The target was a GIN domain-containing protein from Persicobacter.

Target sequence: MKNIFLSLLVVLGLSACTETFDIKPEGAMESKTVPLENIDLNRLMLNHHIHLKIATGEQPNLRLTADKNILPYVLVHELENTLDIRLAQSANVSEAYEVQATLVLPKPLRYAQAYDYSSIEILSPFNADSLEVLLRKHANLSAEVHSKFLKATLDDYSKIKLAGHLNDLSLDLQSGAKADTTQLNIN

Starting binder sequence: MPKFSEEKLEEILKFNEKNPKMIAFFYIAYLFEQMSSDEEKKKKLSEIIEKSLKELSKEFKEKDGIDNLEVILQKAGNYADKILLEKQ

Predicted structure:
């Protein structure tokens, strides 16, 4: 414990002189499987240029694909039934690059959040009683839903595209946010 | 509506150079508060977050607004990233 604390203080002191990491993409894409053991995961948070596709399946699985030099800066956090995936905001990338994530979960999401040019595509028809969505800073979500209730809060030019059927939809759109519900049936 | 000036932001960053552990832990507490669905845990984390933010602001003699919380979180996240990347 004392040695860990001293090492942490030294690293923080050196890092206080620099806020960011300059990353030059190598041009070679790589993939990484992130172990997931919690079958009850049902809350998802994305930030900083993560593009995620999610499907239903028996075994939880997360696969990340990005440039070889970018992939190490993708952070994955798990707390309770929440999975957080983000590109470290301190990672300066010299060219436009995107991190692709493929997520398989055995249970449907109940909460989905995407910030800062991140996106969520729900690949299979979504079947659950409810879903809450929060999108900010040019984030997107698309899904075919078959639910009773969906609540979506969108801000800062974020977009949501919904198809399928809902009994009730609550939309709060601010600051240039848009919703495409032309293929959505509400009754 | 109060907001931070560039000078006030620079003073916060100078404070962080001397106390980088505090601002990194502030961000980590904020991240966990956002991730948790346990109301009692969120309440405890919110209290820690509020105290940390108040401490960060005390280093300035002139009070600007707090409408720049997102800027503080962005800068705090940069320092937290270094810790989190090293642990990963």

All structures and outcomes described here were computed, and none was measured experimentally.

## Design 1

Three binder replacements were combined: lysine 21 to phenylalanine, methionine 35 to histidine and aspartate 38 to glutamate. Lys21 had no stable contact, Met35 lay against the target's Met45, His77 to Leu79, Thr82 and Asp84, and Asp38 sat near the like-charged target Glu80.

Predicted binding deteriorated sharply relative to the starting design, the current lead. No reliable complex emerged. Losing the flexible, nonpolar methionine was a plausible cause, though it was not isolated.

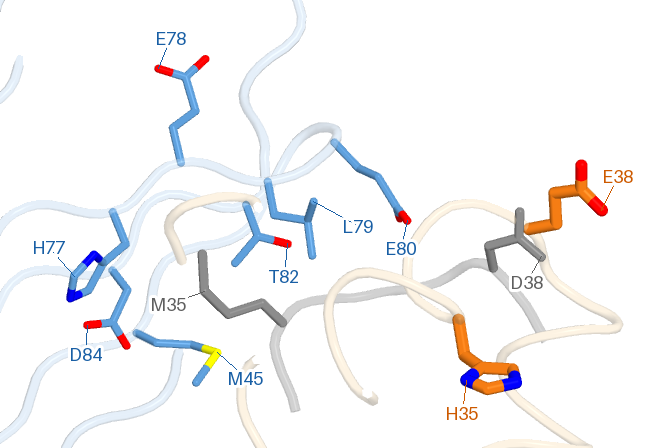
Methionine 35 to histidine and aspartate 38 to glutamate, with old side chains gray, new ones orange and target residues, including Met45 and Glu80, blue. In every panel, a dashed line is a polar contact in that particular model; only those that persist from model to model count as bonds in the text.

## Design 2

The replacement was glutamine 88 to methionine, in the binder's terminal loop. Gln88 had hydrogen-bonded to the target backbone at Val74 and Val76 and touched Leu75.

With methionine, the binder was predicted to bind less strongly than the current lead. Met88 rested on target Pro72, and binder Leu84 lost its contacts. New contacts at the binder's N-terminus apparently could not offset the missing amide hydrogen bonds.

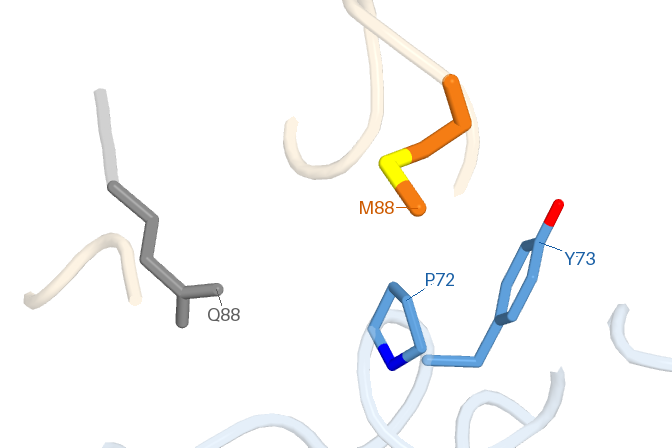
Glutamine 88 to methionine, with target Pro72 and Tyr73.

## Design 3

This design changed leucine 31 to phenylalanine, lysine 41 to arginine and glutamate 70 to lysine. The original residues had, respectively, touched target His77 and formed salt bridges with target Glu80 and Lys137.

Together, the replacements greatly weakened predicted binding, and the binder could not be placed confidently. Charge reversal opposite Lys137 or crowding at His77 may have contributed.

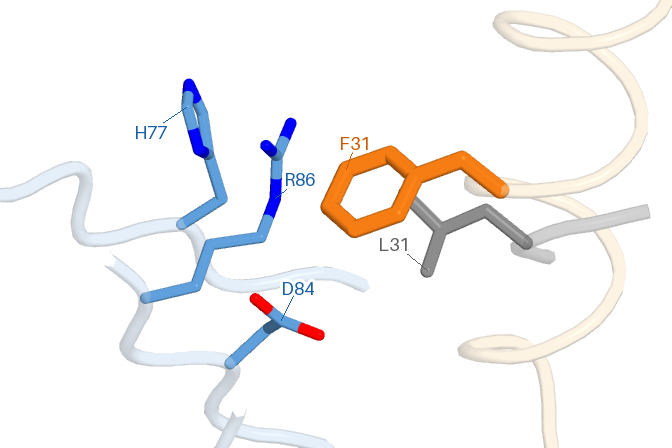
Leucine 31 to phenylalanine, with target His77, Asp84 and Arg86.

## Design 4

The binder's fourth helix received one replacement, lysine 82 to tyrosine. Lys82 had lain against target Glu19.

Modelled binding deteriorated. Tyr82 met target Phe21 and the binder shifted, suggesting that the ring fitted only at some cost to the original arrangement.

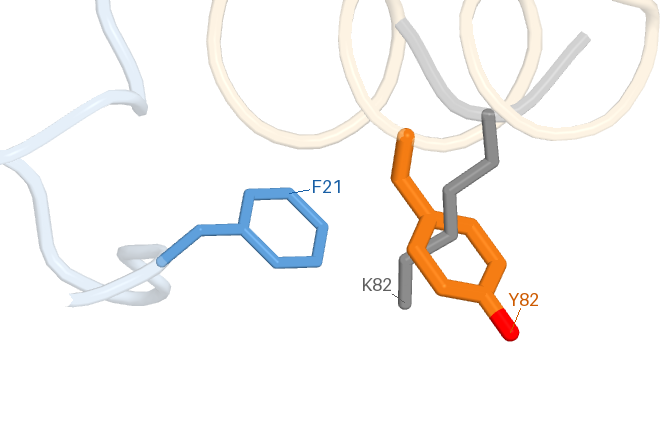
Lysine 82 to tyrosine, with target Phe21.

## Design 5

The replacements were methionine 35 to histidine, lysine 41 to histidine and glutamine 88 to tryptophan. They affected the methionine's broad contact patch, the salt bridge to target Glu80 and the hydrogen bonds to target Val74 and Val76.

So altered, the binder was expected to bind far less strongly, with no dependable pose. Each replacement could have disrupted an interaction, so none could be singled out.

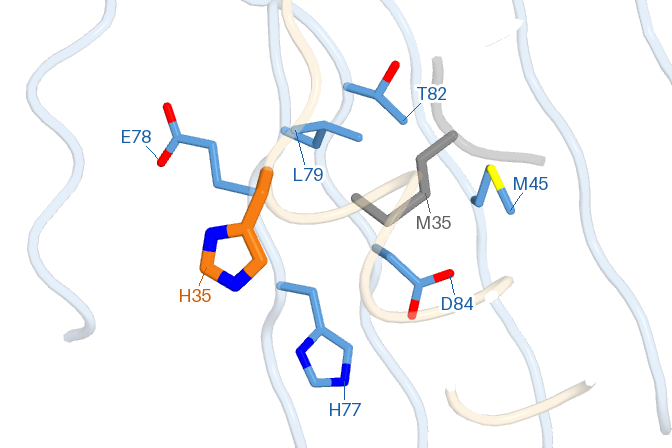
Methionine 35 to histidine, with target Met45, His77 to Leu79, Thr82 and Asp84.

## Design 6

The fourth helix was changed from leucine 73 to valine, asparagine 78 to aspartate and leucine 85 to arginine. On the target, Leu73 had grazed Gln89, Asn78 had hydrogen-bonded to Gln89 and touched Glu19 and Ser90, and Leu85 had covered Tyr73 and Leu75.

These replacements weakened computed binding severely, leaving the complex uncertain. An acid beside target Glu19 and a charge on leucine's nonpolar patch were both possible liabilities.

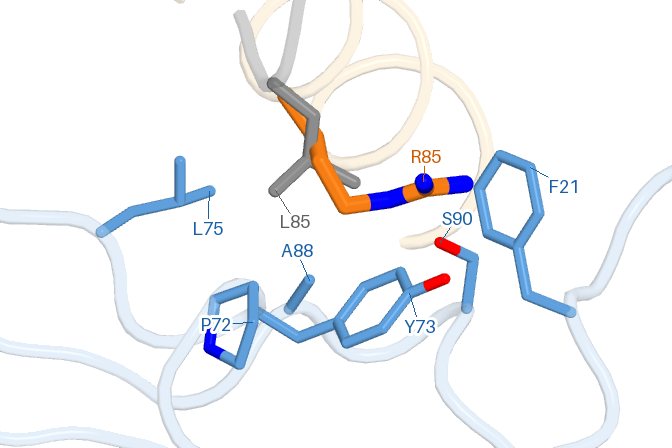
Leucine 85 to arginine, with target residues including Tyr73 and Leu75.

## Design 7

This design combined lysine 21 to arginine, methionine 35 to alanine and lysine 41 to phenylalanine. Binder Lys21 had no lasting partner, whereas Met35 lay across the target surface around Leu79 and Lys41 paired with target Glu80.

Predicted binding fell far below that of the current lead, and no credible pose was found. Alanine was probably too small to fill methionine's place, but the salt bridge was removed at the same time.

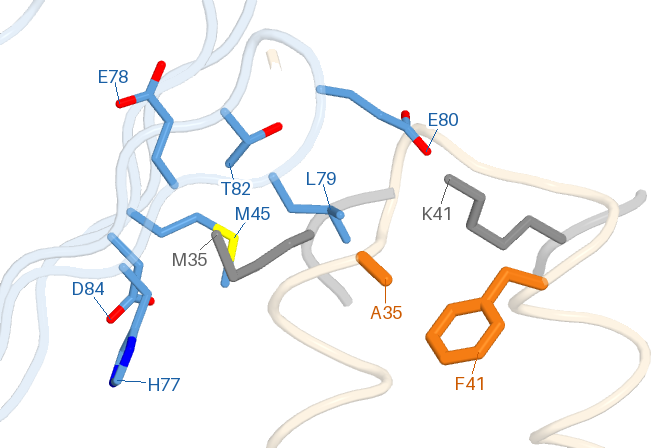
Methionine 35 to alanine and lysine 41 to phenylalanine, with target residues including Met45, Leu79 and Glu80.

## Design 8

The replacements were lysine 41 to isoleucine, aspartate 81 to alanine and leucine 85 to phenylalanine. Lys41 had paired with target Glu80, Asp81 had hydrogen-bonded to target Gln89 and Ser90, and Leu85 had touched target Tyr73 and Leu75.

Bearing these changes, the binder was predicted to bind much less strongly and lacked a reliable placement. Lost polar bonds or phenylalanine's bulk could have been responsible.

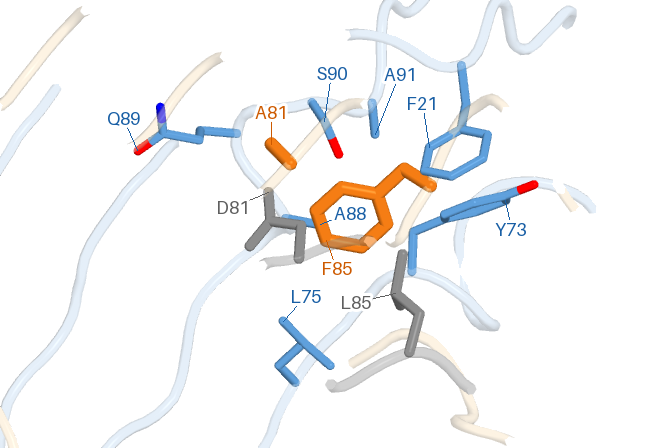
Leucine 85 to phenylalanine and aspartate 81 to alanine, with target residues including Tyr73, Leu75, Gln89 and Ser90.

## Design 9

The binder's N-terminal strand was changed from proline 2 to isoleucine. Pro2 had made no consistent target contact.

The replacement strengthened predicted binding, and this design became the current lead. Ile2 formed backbone hydrogen bonds with target Val76 and Glu78 and rested on His77. Binder Met1, Lys3 and Phe4 gained contacts with target Leu36, Glu37 and His77, respectively. Proline lacks a backbone NH, so replacing it with a strand-favoring residue probably let the two strands pair.

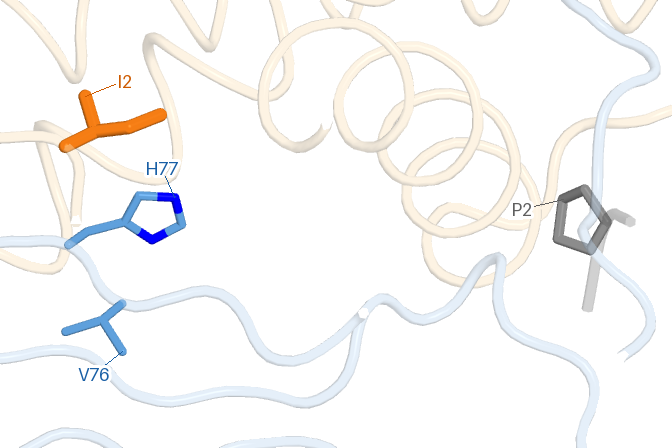
Proline 2 to isoleucine, with target Val76 and His77.

## Design 10

The Ile2 lead was changed from lysine 3 to isoleucine, lysine 8 to arginine and leucine 85 to lysine. Lys3 had formed a salt bridge with target Glu37, Lys8 had no stable contact, and Leu85 had touched target Phe21, Tyr73 and Leu75.

Modelled binding deteriorated greatly, with no trustworthy complex. The lost salt bridge and a charge placed among nonpolar residues were both plausible causes.

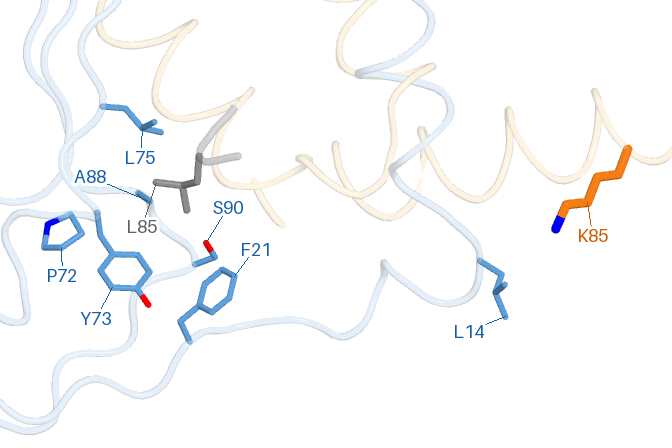
Leucine 85 to lysine, with target residues including Phe21, Tyr73 and Leu75.

## Design 11

This design combined phenylalanine 25 to arginine, serine 37 to phenylalanine and isoleucine 83 to threonine. In the current lead, only Ser37 among these held steady contacts, touching target Arg43 and hydrogen-bonding to Glu80.

The resulting binder was expected to bind far less strongly, and its position was unresolved. A large ring may not have suited serine's polar site, although the other changes could have disturbed the binder's fold.

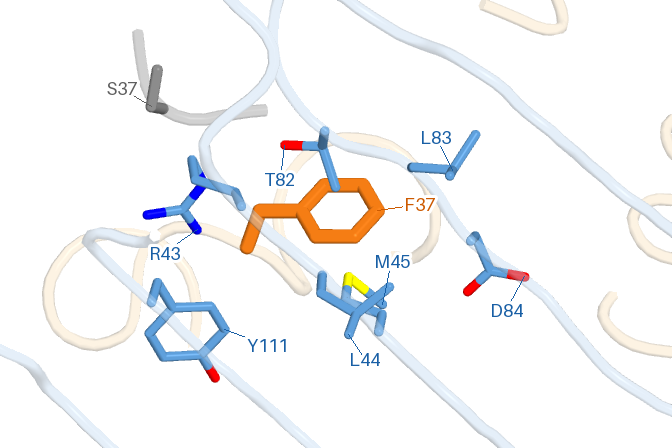
Serine 37 to phenylalanine, with target residues including Arg43, Met45 and Thr82.

## Design 12

The sole replacement was serine 36 to asparagine, in a binder loop. Ser36 had hydrogen-bonded to target Glu80.

This change markedly weakened predicted binding. Asn36 only brushed target Leu79 and Glu80, binder Ser37 lost its backbone bond to Glu80, and binder Leu84 left target Leu75. Although binder Met22 reached target Leu9, the loop apparently needed serine's compact hydroxyl.

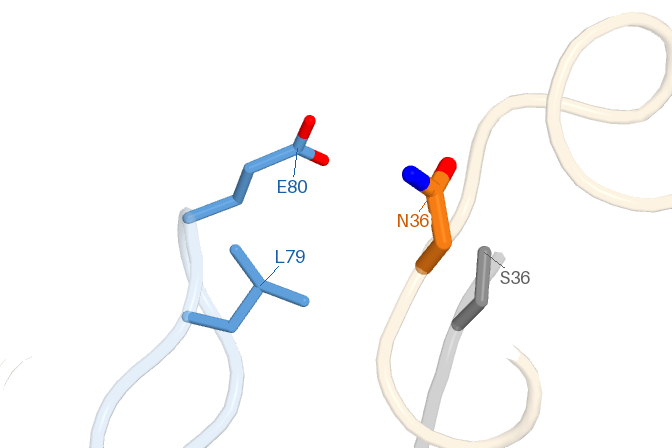
Serine 36 to asparagine, with target Leu79 and Glu80.

## Design 13

The binder's first helix was changed from glutamate 11 to valine. Glu11 had no persistent target contact.

Computed binding remained comparable, and the current lead was kept. Val11 also made no steady contact, which probably explained the tolerance.

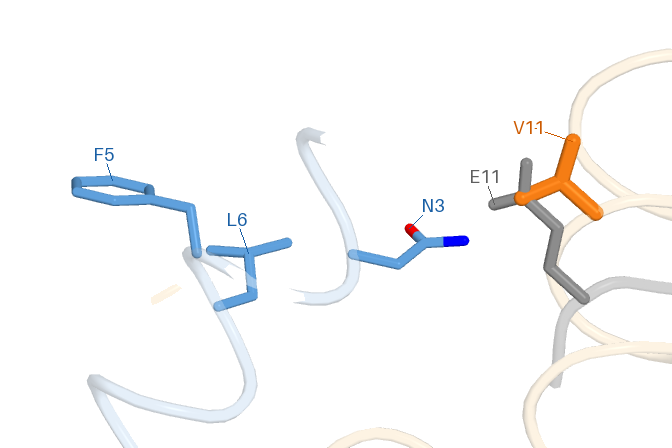
Glutamate 11 to valine, with target Asn3, Phe5 and Leu6.

## Design 14

The replacement was glutamine 34 to asparagine, in the binder's second helix. Gln34 had only grazed target Arg43, Met45 and Gln113.

With the shorter amide, the binder was predicted to bind much less strongly. Asn34 kept just a faint contact with target Met45. The contacts hardly explained so large a loss, though asparagine's lower helix propensity may have mattered.

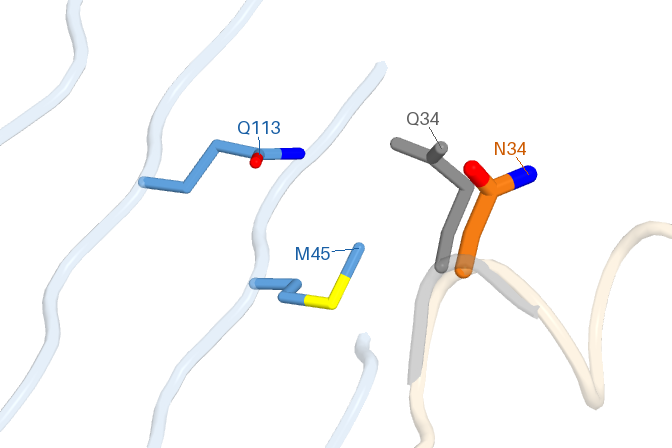
Glutamine 34 to asparagine, with target Met45 and Gln113.

## Design 15

The replacements were methionine 22 to asparagine, phenylalanine 25 to glycine and tyrosine 79 to alanine. Binder Met22 and Phe25 had no stable target contacts, while Tyr79 had rested on target Cys17.

Together they greatly strengthened predicted binding, making this design the current lead. Asn22 hydrogen-bonded to the backbone of target Leu9 and touched Gly13, Gly25 grazed target Leu9, and Ala79 grazed target Cys17 and Thr18. The binder's first helix gained contacts with target Asn3, Leu9 and Leu79, while binder Gln74 and Asn78 each lost a hydrogen bond to target Gln89. Removing bulky side chains may have made room for the target's N-terminal helix, but no single replacement could be credited.

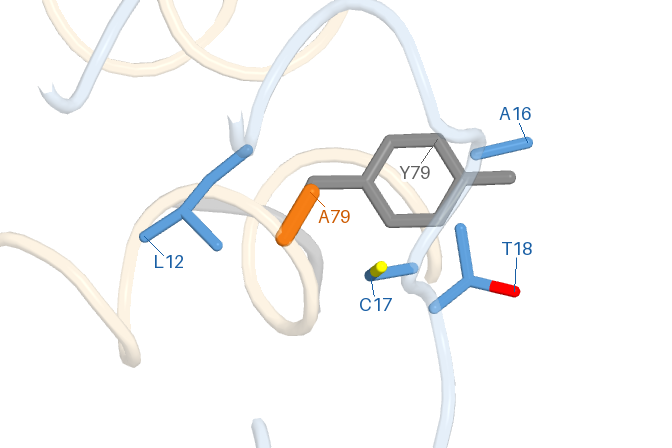
Tyrosine 79 to alanine, with target Leu12, Ala16, Cys17 and Thr18.

## What the predictions favored

The best design overall was Design 15, which carried Ile2, Asn22, Gly25 and Ala79 and was predicted to bind far better than the starting binder.

Final binder sequence: MIKFSEEKLEEILKFNEKNPKNIAGFYIAYLFEQMSSDEEKKKKLSEIIEKSLKELSKEFKEKDGIDNLEVILQKAGNAADKILLEKQ

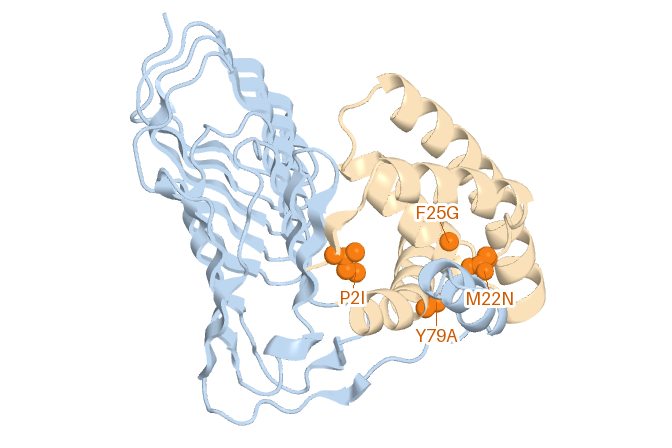
The final complex, with the target pale blue, the binder pale orange and side chains that differ from the start as orange spheres.

The predictions favored a binder that paired with the target strand at Val76 to Glu78, with isoleucine rather than proline at position 2. They also favored Asn22, Gly25 and Ala79 as a set, in a complex where nonpolar binder Phe15, Ile28 and Ile83 met the target's N-terminal helix.

Nonpolar binder residues Leu31, Met35, Leu84 and Leu85 covered the target surface around Leu75, His77 and Leu79. Polar binder residues secured other sites: Ser36 and Ser37 at target Glu80, Asp81 at target Gln89 and Ser90, and Gln88 at the target backbone of Val74 and Val76.

Single replacements argued against asparagine at binder positions 34 and 36, tyrosine at 82 and methionine at 88. Changes to binder Met35, Lys41 or Leu85 always accompanied large predicted losses, but were tested only in combination, so the case for preserving them was less direct.